# Substitutions in a minibinder against a mannose-family PTS IIA component

The target is the IIA component of a mannose/fructose/sorbose family phosphotransferase system (PTS) from Erysipelotrichales, possibly a single domain of the protein.

Target sequence: MNMEIIIMGHGHFASGLYSTLELIGGEQEHVAWIDFTEDKDMDGLLEELKETADKMSECDNVLIACDLDGGTPYKTALLYSMQHQDVEIVSGISFPFLLELSLTRDMVDDMDTLLETTMNSARTAMKRFDLSQMGM

Starting binder, 79 residues: SLEAVKGVLAAALSAARAADRGEPDPNPLLIRSPNPKDDIRFAQLWLELSEKYKKENGIDDPEFDRVLEESKEFLKKYQ

Computed backbone of the complex, before any changes:
């Protein structure tokens, strides 16, 4: 699937995740980030989102990956999605989610399959260390 | 969908009212912004888009119309 990924979160959540993606994943095409820092308001954030998406207009789909469900980055993504087609919004993302999505998006043509598989994998990547299982 | 647009409108109004009172949202579907002005601004912008959505899609839904009017009345003081 030809998809643009826009990471958007409070503070430096987005730029931080992007820096890790570059280091570990090496993927650089059609991935952008927008930080919601204290110097911005919602109107400014929405304009940044529009500009960022326009720079990658060759992509058929936009996925906006947010830190928090219902936070200001998420609200901004909702505003954008009301005015644009082929927009997906996910929230509560992790680095494992971002890495898998960026590596697999070109291999899956069904959006529901891509997102469900990636979200399920990311959920299982969150683990509590349990010393009692190491004797296995 | 109409239910999604309507649901977000109601949640935006609830958050905006709570922000105006300086209080927590009693029925949060959306996280309060660190800056309360963003909750008010979101409600304003979503209201504008909801009115456009209604006009463009020919929506005639009494509950949606009620929330639209409540939102317009509440947000008048922020114009």
């Amino acid at each position: 699937m030809n998809m643009e990924i826009i990471i958007m979160g409070h503070g430096h959540f987005a730029s931080g995740l992007y820096s890790t993606l570059e280091l570990i994943g090496g993927e650089q095409e059609h991935v952008a980030w927008i930080d919601f820092t204290e110097d911005k308001d919602m109107d400014g954030l929405l304009e940044e989102l529009k500009e960022t998406a326009d720079k990658m207009s060759e992509c058929d789909n936009v996925l906006i990956a947010c830190d928090l469900d219902g936070g200001t980055p998420y609200k901004t993504a909702l505003l954008y999605s009301m005015q644009h087609q082929d927009v997906e919004i996910v929230s509560g993302i992790s680095f494992p989610f971002l890495l898998e999505l960026s590596l697999t998006r070109d291999m899956v043509d069904d959006m529901d399959t891509l997102l469900e598989t990636t979200m399920n994998s990311a959920r299982t990547a969150m683990k509590r260390f349990d010393l009692s299982q190491m004797g296995m | 969908s109409l239910e999604a647009v309507k649901g977000v409108l109601a949640a935006a109004l609830s958050a905006a009212r709570a922000a105006d009172r300086g209080e927590p949202d009693p029925n949060p579907l959306l996280i309060r912004s660190p800056n309360p002005k963003d909750d008010i601004r979101f409600a304003q912008l979503w209201l504008e888009l909801s009115e456009k959505y209604k006009k463009e899609n020919g929506i005639d839904d009494p509950e949606f119309d009620r929330v639209l009017e409540e939102s317009k009345e509440f947000l008048k003081k922020y114009q």

The site on the target combines a largely hydrophobic helical surface (Met42, Leu78, Leu79, Met82), the charged Asp43 and Lys75, and a loop containing Asp69, Gly70 and Gly71 that leads into Thr72. The binder meets the helical surface mainly with its second helix, and lays the preceding loop across the target's Gly70 and Lys75.

All structures and binding effects described here come from computation, and none is an experimental measurement. Each variant is compared with the incumbent, the best design so far, which is initially the starting binder.

## F42L

Binder Phe42, in the second helix, packs against target Met42, Lys75, Leu78 and Leu79. With leucine in its place, predicted affinity is far lower. The variant yields no reliable bound arrangement, so new contacts cannot be assigned. Leucine is hydrophobic too, but probably lacks the reach and flat face needed to span these side chains.

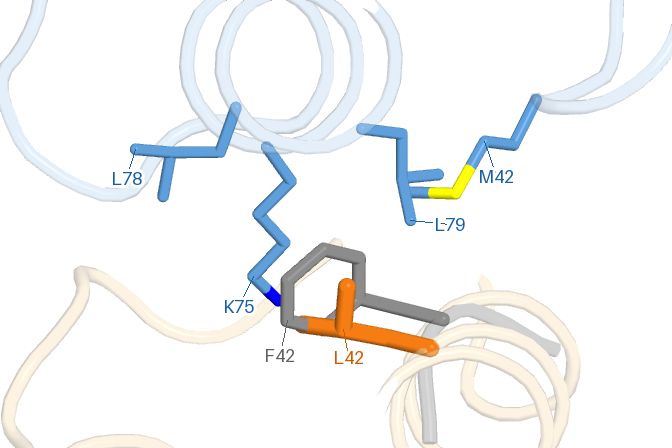
F42L beside target Met42, Lys75, Leu78 and Leu79, with the old side chain in gray, the new in orange and target residues in blue. Dashes in these pictures mark polar contacts in a single prediction; the description keeps to bonds found in a majority of the models.

## L49H

Further along that helix, binder Leu49 rests on target Leu79, Met82 and Gln83. The histidine variant ranks lower. His49 retains only Met82, and binder Val5 loses its own contact with that methionine. A rigid, polar ring may fit this mostly nonpolar corner poorly and disturb the neighbouring packing.

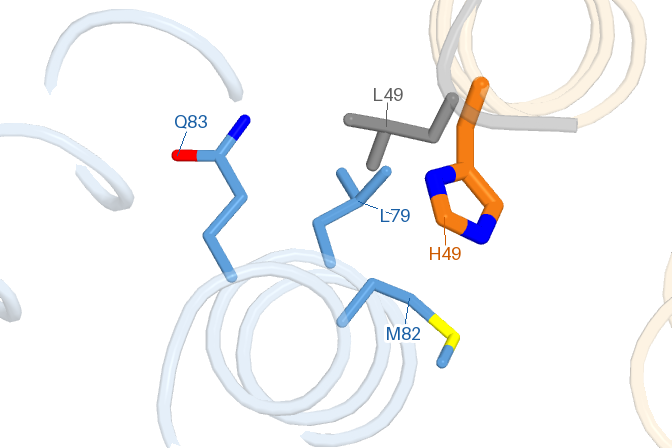
L49H with target Leu79, Met82 and Gln83.

## R41Q

Binder Arg41, in the second helix, forms a salt bridge with target Asp43. Replacing it with glutamine is expected to hurt. Gln41 hydrogen-bonds to Asp43 and lies against target Met42, but a neutral amide apparently cannot make up for the lost attraction between opposite charges.

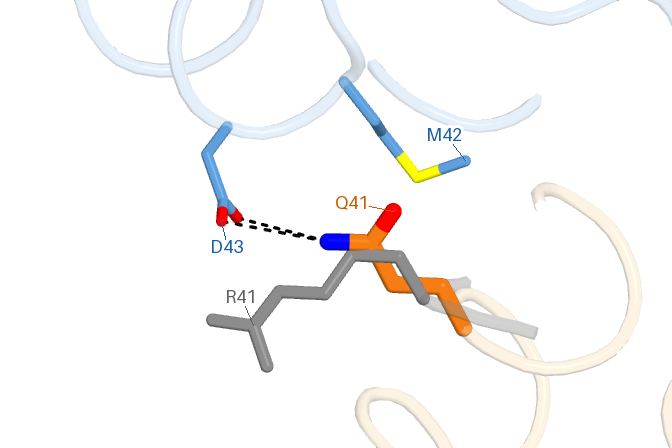
R41Q with target Met42 and Asp43.

## F42Y

Tyrosine adds a hydroxyl to the binder's Phe42 ring, which sits among target Met42, Lys75, Leu78 and Leu79. Predicted affinity is lower. Tyr42 keeps these partners except Leu78, while binder Leu30 parts from target Gly70. The hydroxyl probably costs space and solvation in a pocket better suited to a bare ring.

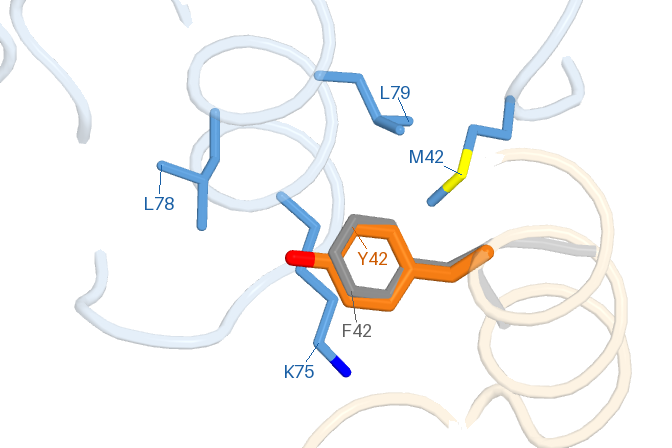
F42Y with target Met42, Lys75, Leu78 and Leu79.

## F42W

Here tryptophan replaces binder Phe42 in the pocket lined by target Met42, Lys75, Leu78 and Leu79. This variant ranks far lower. Trp42 touches the same residues, so the contacts alone do not explain the result. The larger indole may simply be an awkward fit.

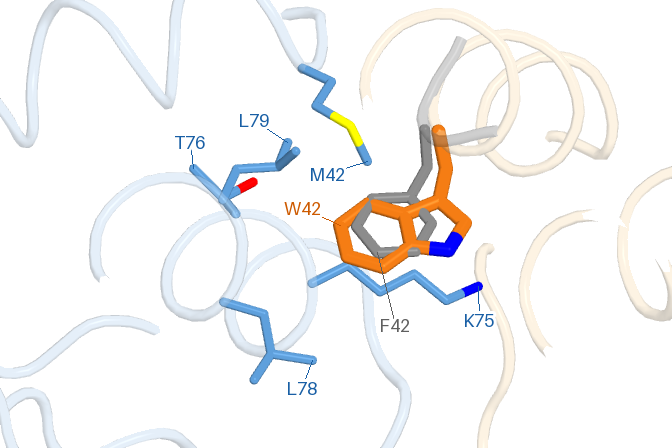
F42W with target Met42, Lys75, Thr76, Leu78 and Leu79.

## L49F

Phenylalanine takes the place of binder Leu49, which contacts target Leu79, Met82 and Gln83. The substitution is expected to hurt. As with histidine, only Met82 remains a partner and binder Val5 loses touch with it, although binder Arg41 now packs against target Asp43. Since polar and nonpolar rings behave alike, shape is a likelier cause than polarity.

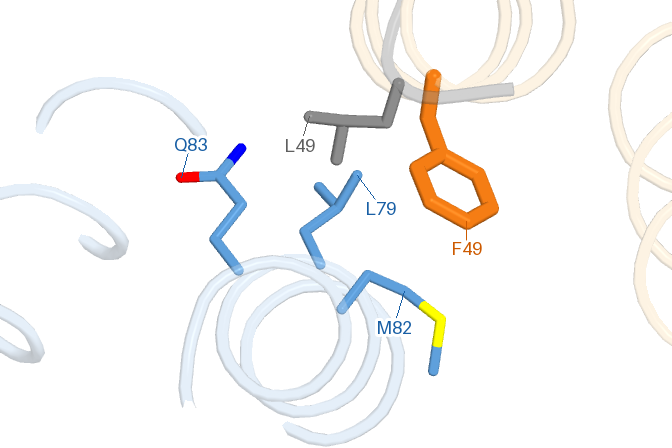
L49F with target Leu79, Met82 and Gln83.

## S50R

Binder Ser50, in the second helix, only grazes target Met82. With arginine there, predicted affinity is much lower. Arg50 is just as marginal a contact, but the interface changes elsewhere. Binder Leu30, Ile31 and Trp46 lose target Gly70, Asp69 and Leu78 respectively, while binder Val8 gains target Lys75. The long side chain may disturb the binder's own packing and so act indirectly.

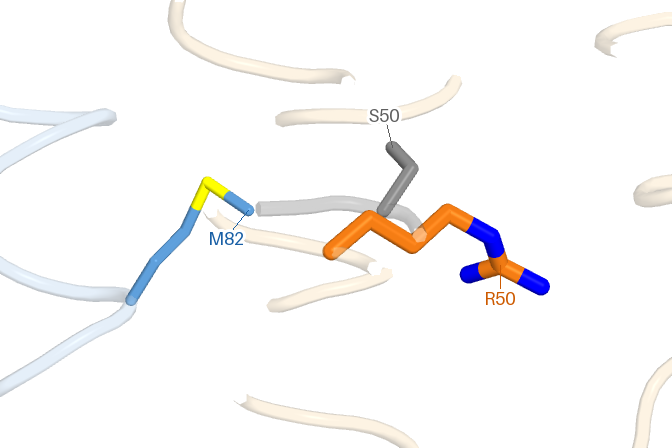
S50R with target Met82.

## V5Q

Val5, in the binder's first helix, leans on target Met82. Glutamine at this position ranks lower. Gln5 still meets Met82, while binder Ile31 loses contact with target Asp69. A polar amide is plausibly a poorer neighbour for methionine than a compact hydrocarbon.

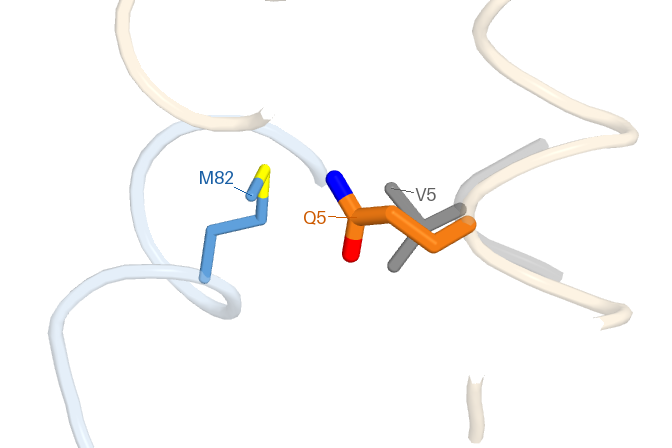
V5Q with target Met82.

## R32Q

In the binder's loop, Arg32 makes only glancing contact with target Lys75. Changing it to glutamine leaves predicted affinity essentially unchanged, and the incumbent stays. Gln32 is equally peripheral, which suggests that the charge here matters little despite the nearby lysine.

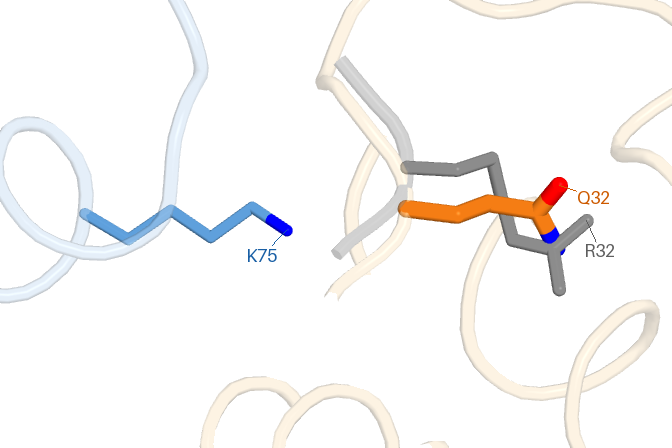
R32Q with target Lys75.

## D38H

Binder Asp38, early in the second helix, lies just within reach of target Phe36, Asp41, Met42 and Thr72. The histidine variant ranks about level with the incumbent and is not kept. His38 settles against Phe36 and Thr72, so closer contact does not by itself bring a predicted benefit.

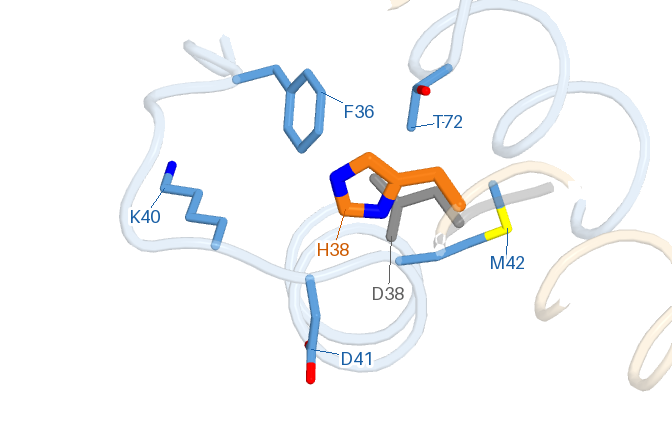
D38H with target Phe36, Lys40, Asp41, Met42 and Thr72.

## F42Q

Glutamine is substituted for binder Phe42, the ring between target Met42, Lys75, Leu78 and Leu79. It is expected to hurt severely. No dependable complex is predicted. A smaller, polar side chain presumably leaves the pocket underfilled and offers its hydrophobic walls little in return.

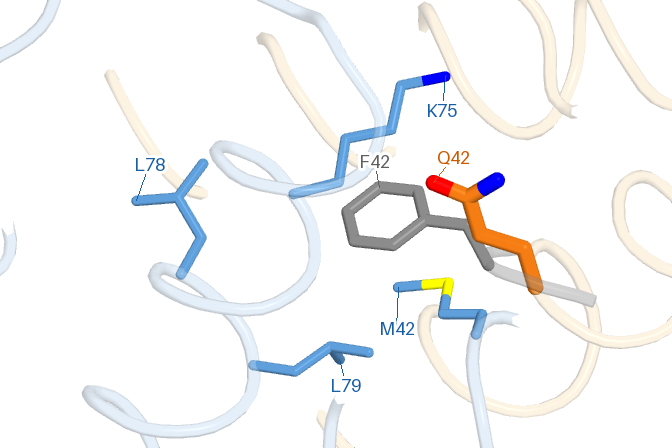
F42Q with target Met42, Lys75, Leu78 and Leu79.

## L49V

Valine shortens binder Leu49, the partner of target Leu79, Met82 and Gln83. Predicted affinity is about the same, and the incumbent stands. Val49 touches only Met82, just as the rings did, so losing Leu79 and Gln83 cannot alone explain their lower ranks. Unlike them, valine preserves binder Val5's contact with Met82, suggesting that this position mainly needs to avoid crowding.

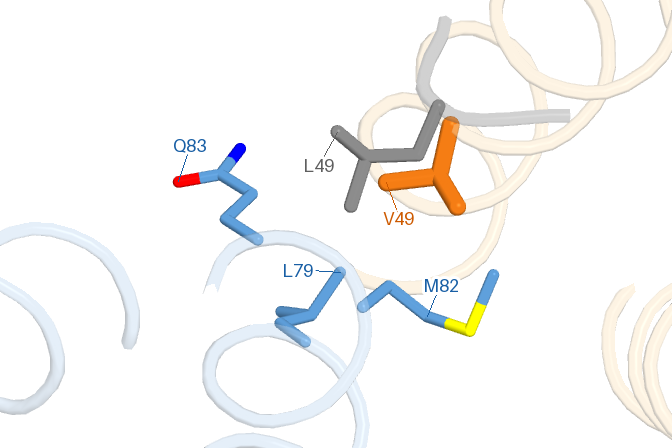
L49V with target Leu79, Met82 and Gln83.

## F42M

Methionine offers a flexible hydrophobic chain in place of binder Phe42, which contacts target Met42, Lys75, Leu78 and Leu79. The variant ranks far below the incumbent. Again the binder cannot be placed with confidence. Taken together, the substitutions here imply that neither hydrophobicity nor aromaticity suffices, and that the pocket favors phenylalanine's particular size and shape.

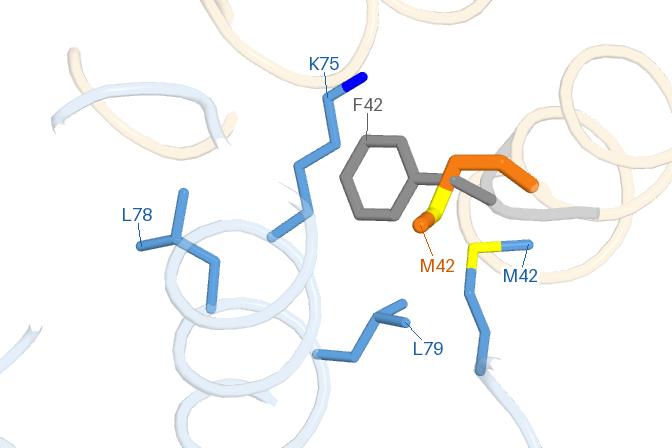
F42M with target Met42, Lys75, Leu78 and Leu79.

## L30R

Leu30, in the binder's loop, lies against target Gly70 and Lys75. Arginine is expected neither to help nor to hurt, and is not adopted. Arg30 hydrogen-bonds to the Gly70 backbone but brings a positive charge near Lys75, and binder Ile31 loses target Asp69. These effects may roughly cancel.

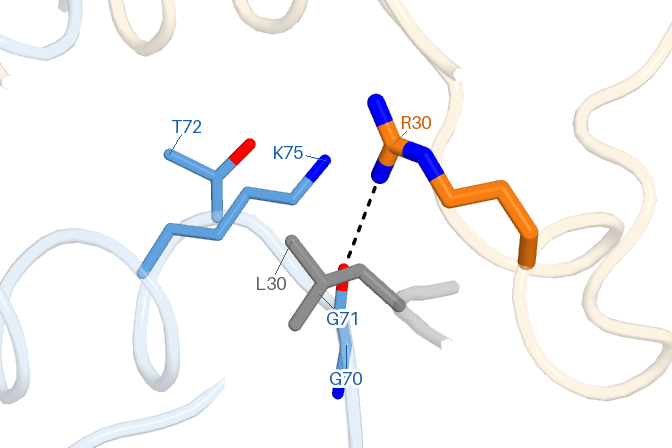
L30R with target Gly70, Gly71, Thr72 and Lys75, the old binder overlaid on the new pose.

## I31F

Binder Ile31, also in the loop, packs against target Asp69 and Gly70 and makes a backbone hydrogen bond with target Lys75. Phenylalanine gives a higher predicted affinity, and this variant becomes the incumbent. Phe31 trades those interactions for packing against Lys75 and target Leu78. The ring probably extends the hydrophobic interface by covering the leucine and the hydrocarbon stem of the lysine.

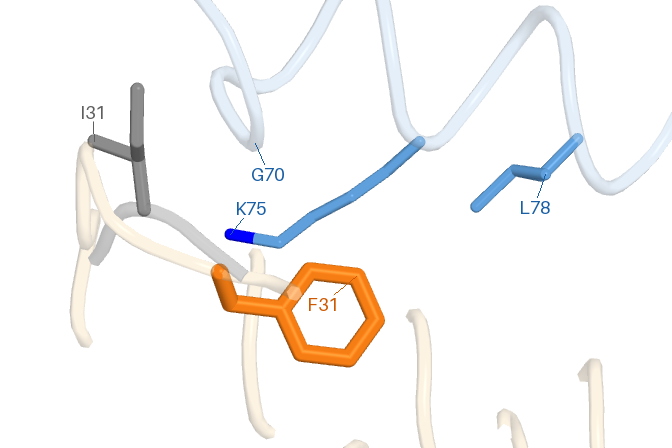
I31F with target Gly70, Lys75 and Leu78, the old binder overlaid on the new pose.

## N35D

In the incumbent carrying I31F, binder loop residue Asn35 only brushes target Thr72 and Lys75. The aspartate variant ranks higher and takes over as incumbent. Asp35 packs against and hydrogen-bonds to target His10 and Thr72, and also bonds to the Thr72 backbone. Nearby, binder Phe31 gains target Tyr74, binder Ser33 hydrogen-bonds to Lys75, and binder Pro34 meets target Gly70. A carboxylate is a strong hydrogen-bond acceptor, and by engaging this cluster of donors it likely seats the whole loop.

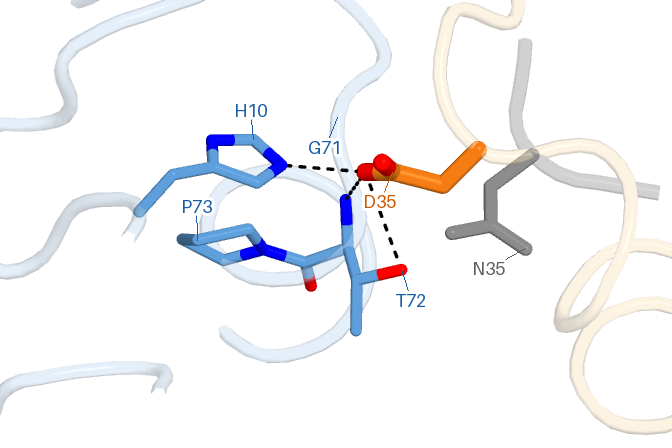
N35D with target His10, Gly71, Thr72 and Pro73.

## R41F

With I31F and N35D in place, phenylalanine replaces binder Arg41, the salt-bridge partner of target Asp43. Predicted affinity is far lower, so the incumbent is retained. Phe41 lies against target Met42 and Asp43, and the binder shifts. Its Asp38 gains packing and a backbone hydrogen bond with Met42, but its Phe31 leaves target Tyr74 and its Pro34 leaves target Gly70 and Gly71. As with glutamine, the lost charge pair is a likely cause, here compounded by a nonpolar ring against a carboxylate.

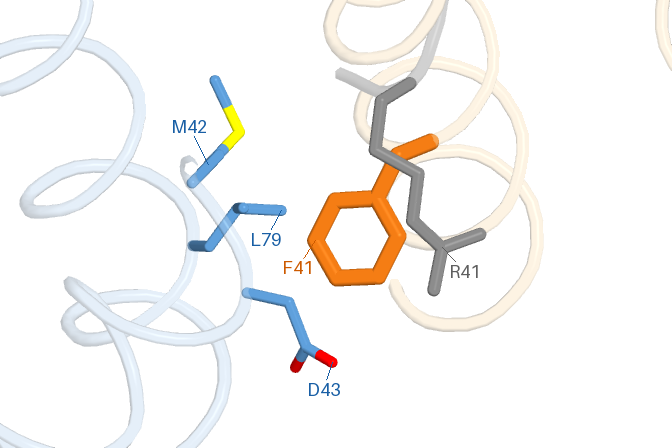
R41F with target Met42, Asp43 and Leu79.

## The final design

The best design overall is I31F+N35D, which ranks far higher than the starting binder and has a confidently predicted interface.

Final sequence: SLEAVKGVLAAALSAARAADRGEPDPNPLLFRSPDPKDDIRFAQLWLELSEKYKKENGIDDPEFDRVLEESKEFLKKYQ

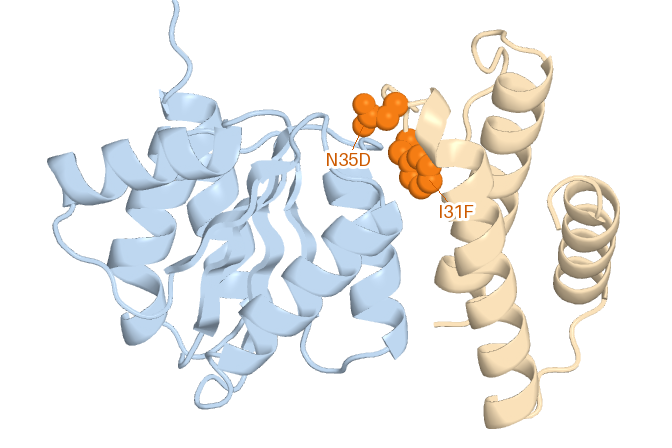
The final complex, with the target in pale blue, the binder in pale orange and the side chains changed by I31F+N35D as orange spheres.

## What the target wants from a binder

The predictions favor a closely fitted hydrophobic core on the target's Met42, Leu78, Leu79 and Met82. Binder position 42 calls for phenylalanine: every replacement tried ranks lower, tyrosine least severely. Binder Leu45 and Trp46 flank it, although neither was varied. Beside target Met82, compact aliphatic residues are preferred, with valine at binder position 5 and leucine or valine at 49.

Around this core, the predictions favor complementary polar groups. Binder Arg41 pairs with target Asp43, and the untested binder Asp39 pairs with target Lys75. In the binder's loop, position 31 benefits from phenylalanine, which finally rests on target Gly70, Tyr74 and Lys75, and position 35 from aspartate bonded to target His10 and Thr72. Binder positions 30, 32 and 38 each tolerate the single substitution tried.

The changes to avoid, according to the predictions, are altering the ring at binder position 42, removing the positive charge at 41, and placing a ring at 49, glutamine at 5 or arginine at 50. That arginine shows that even a residue scarcely touching the target can carry a large predicted cost.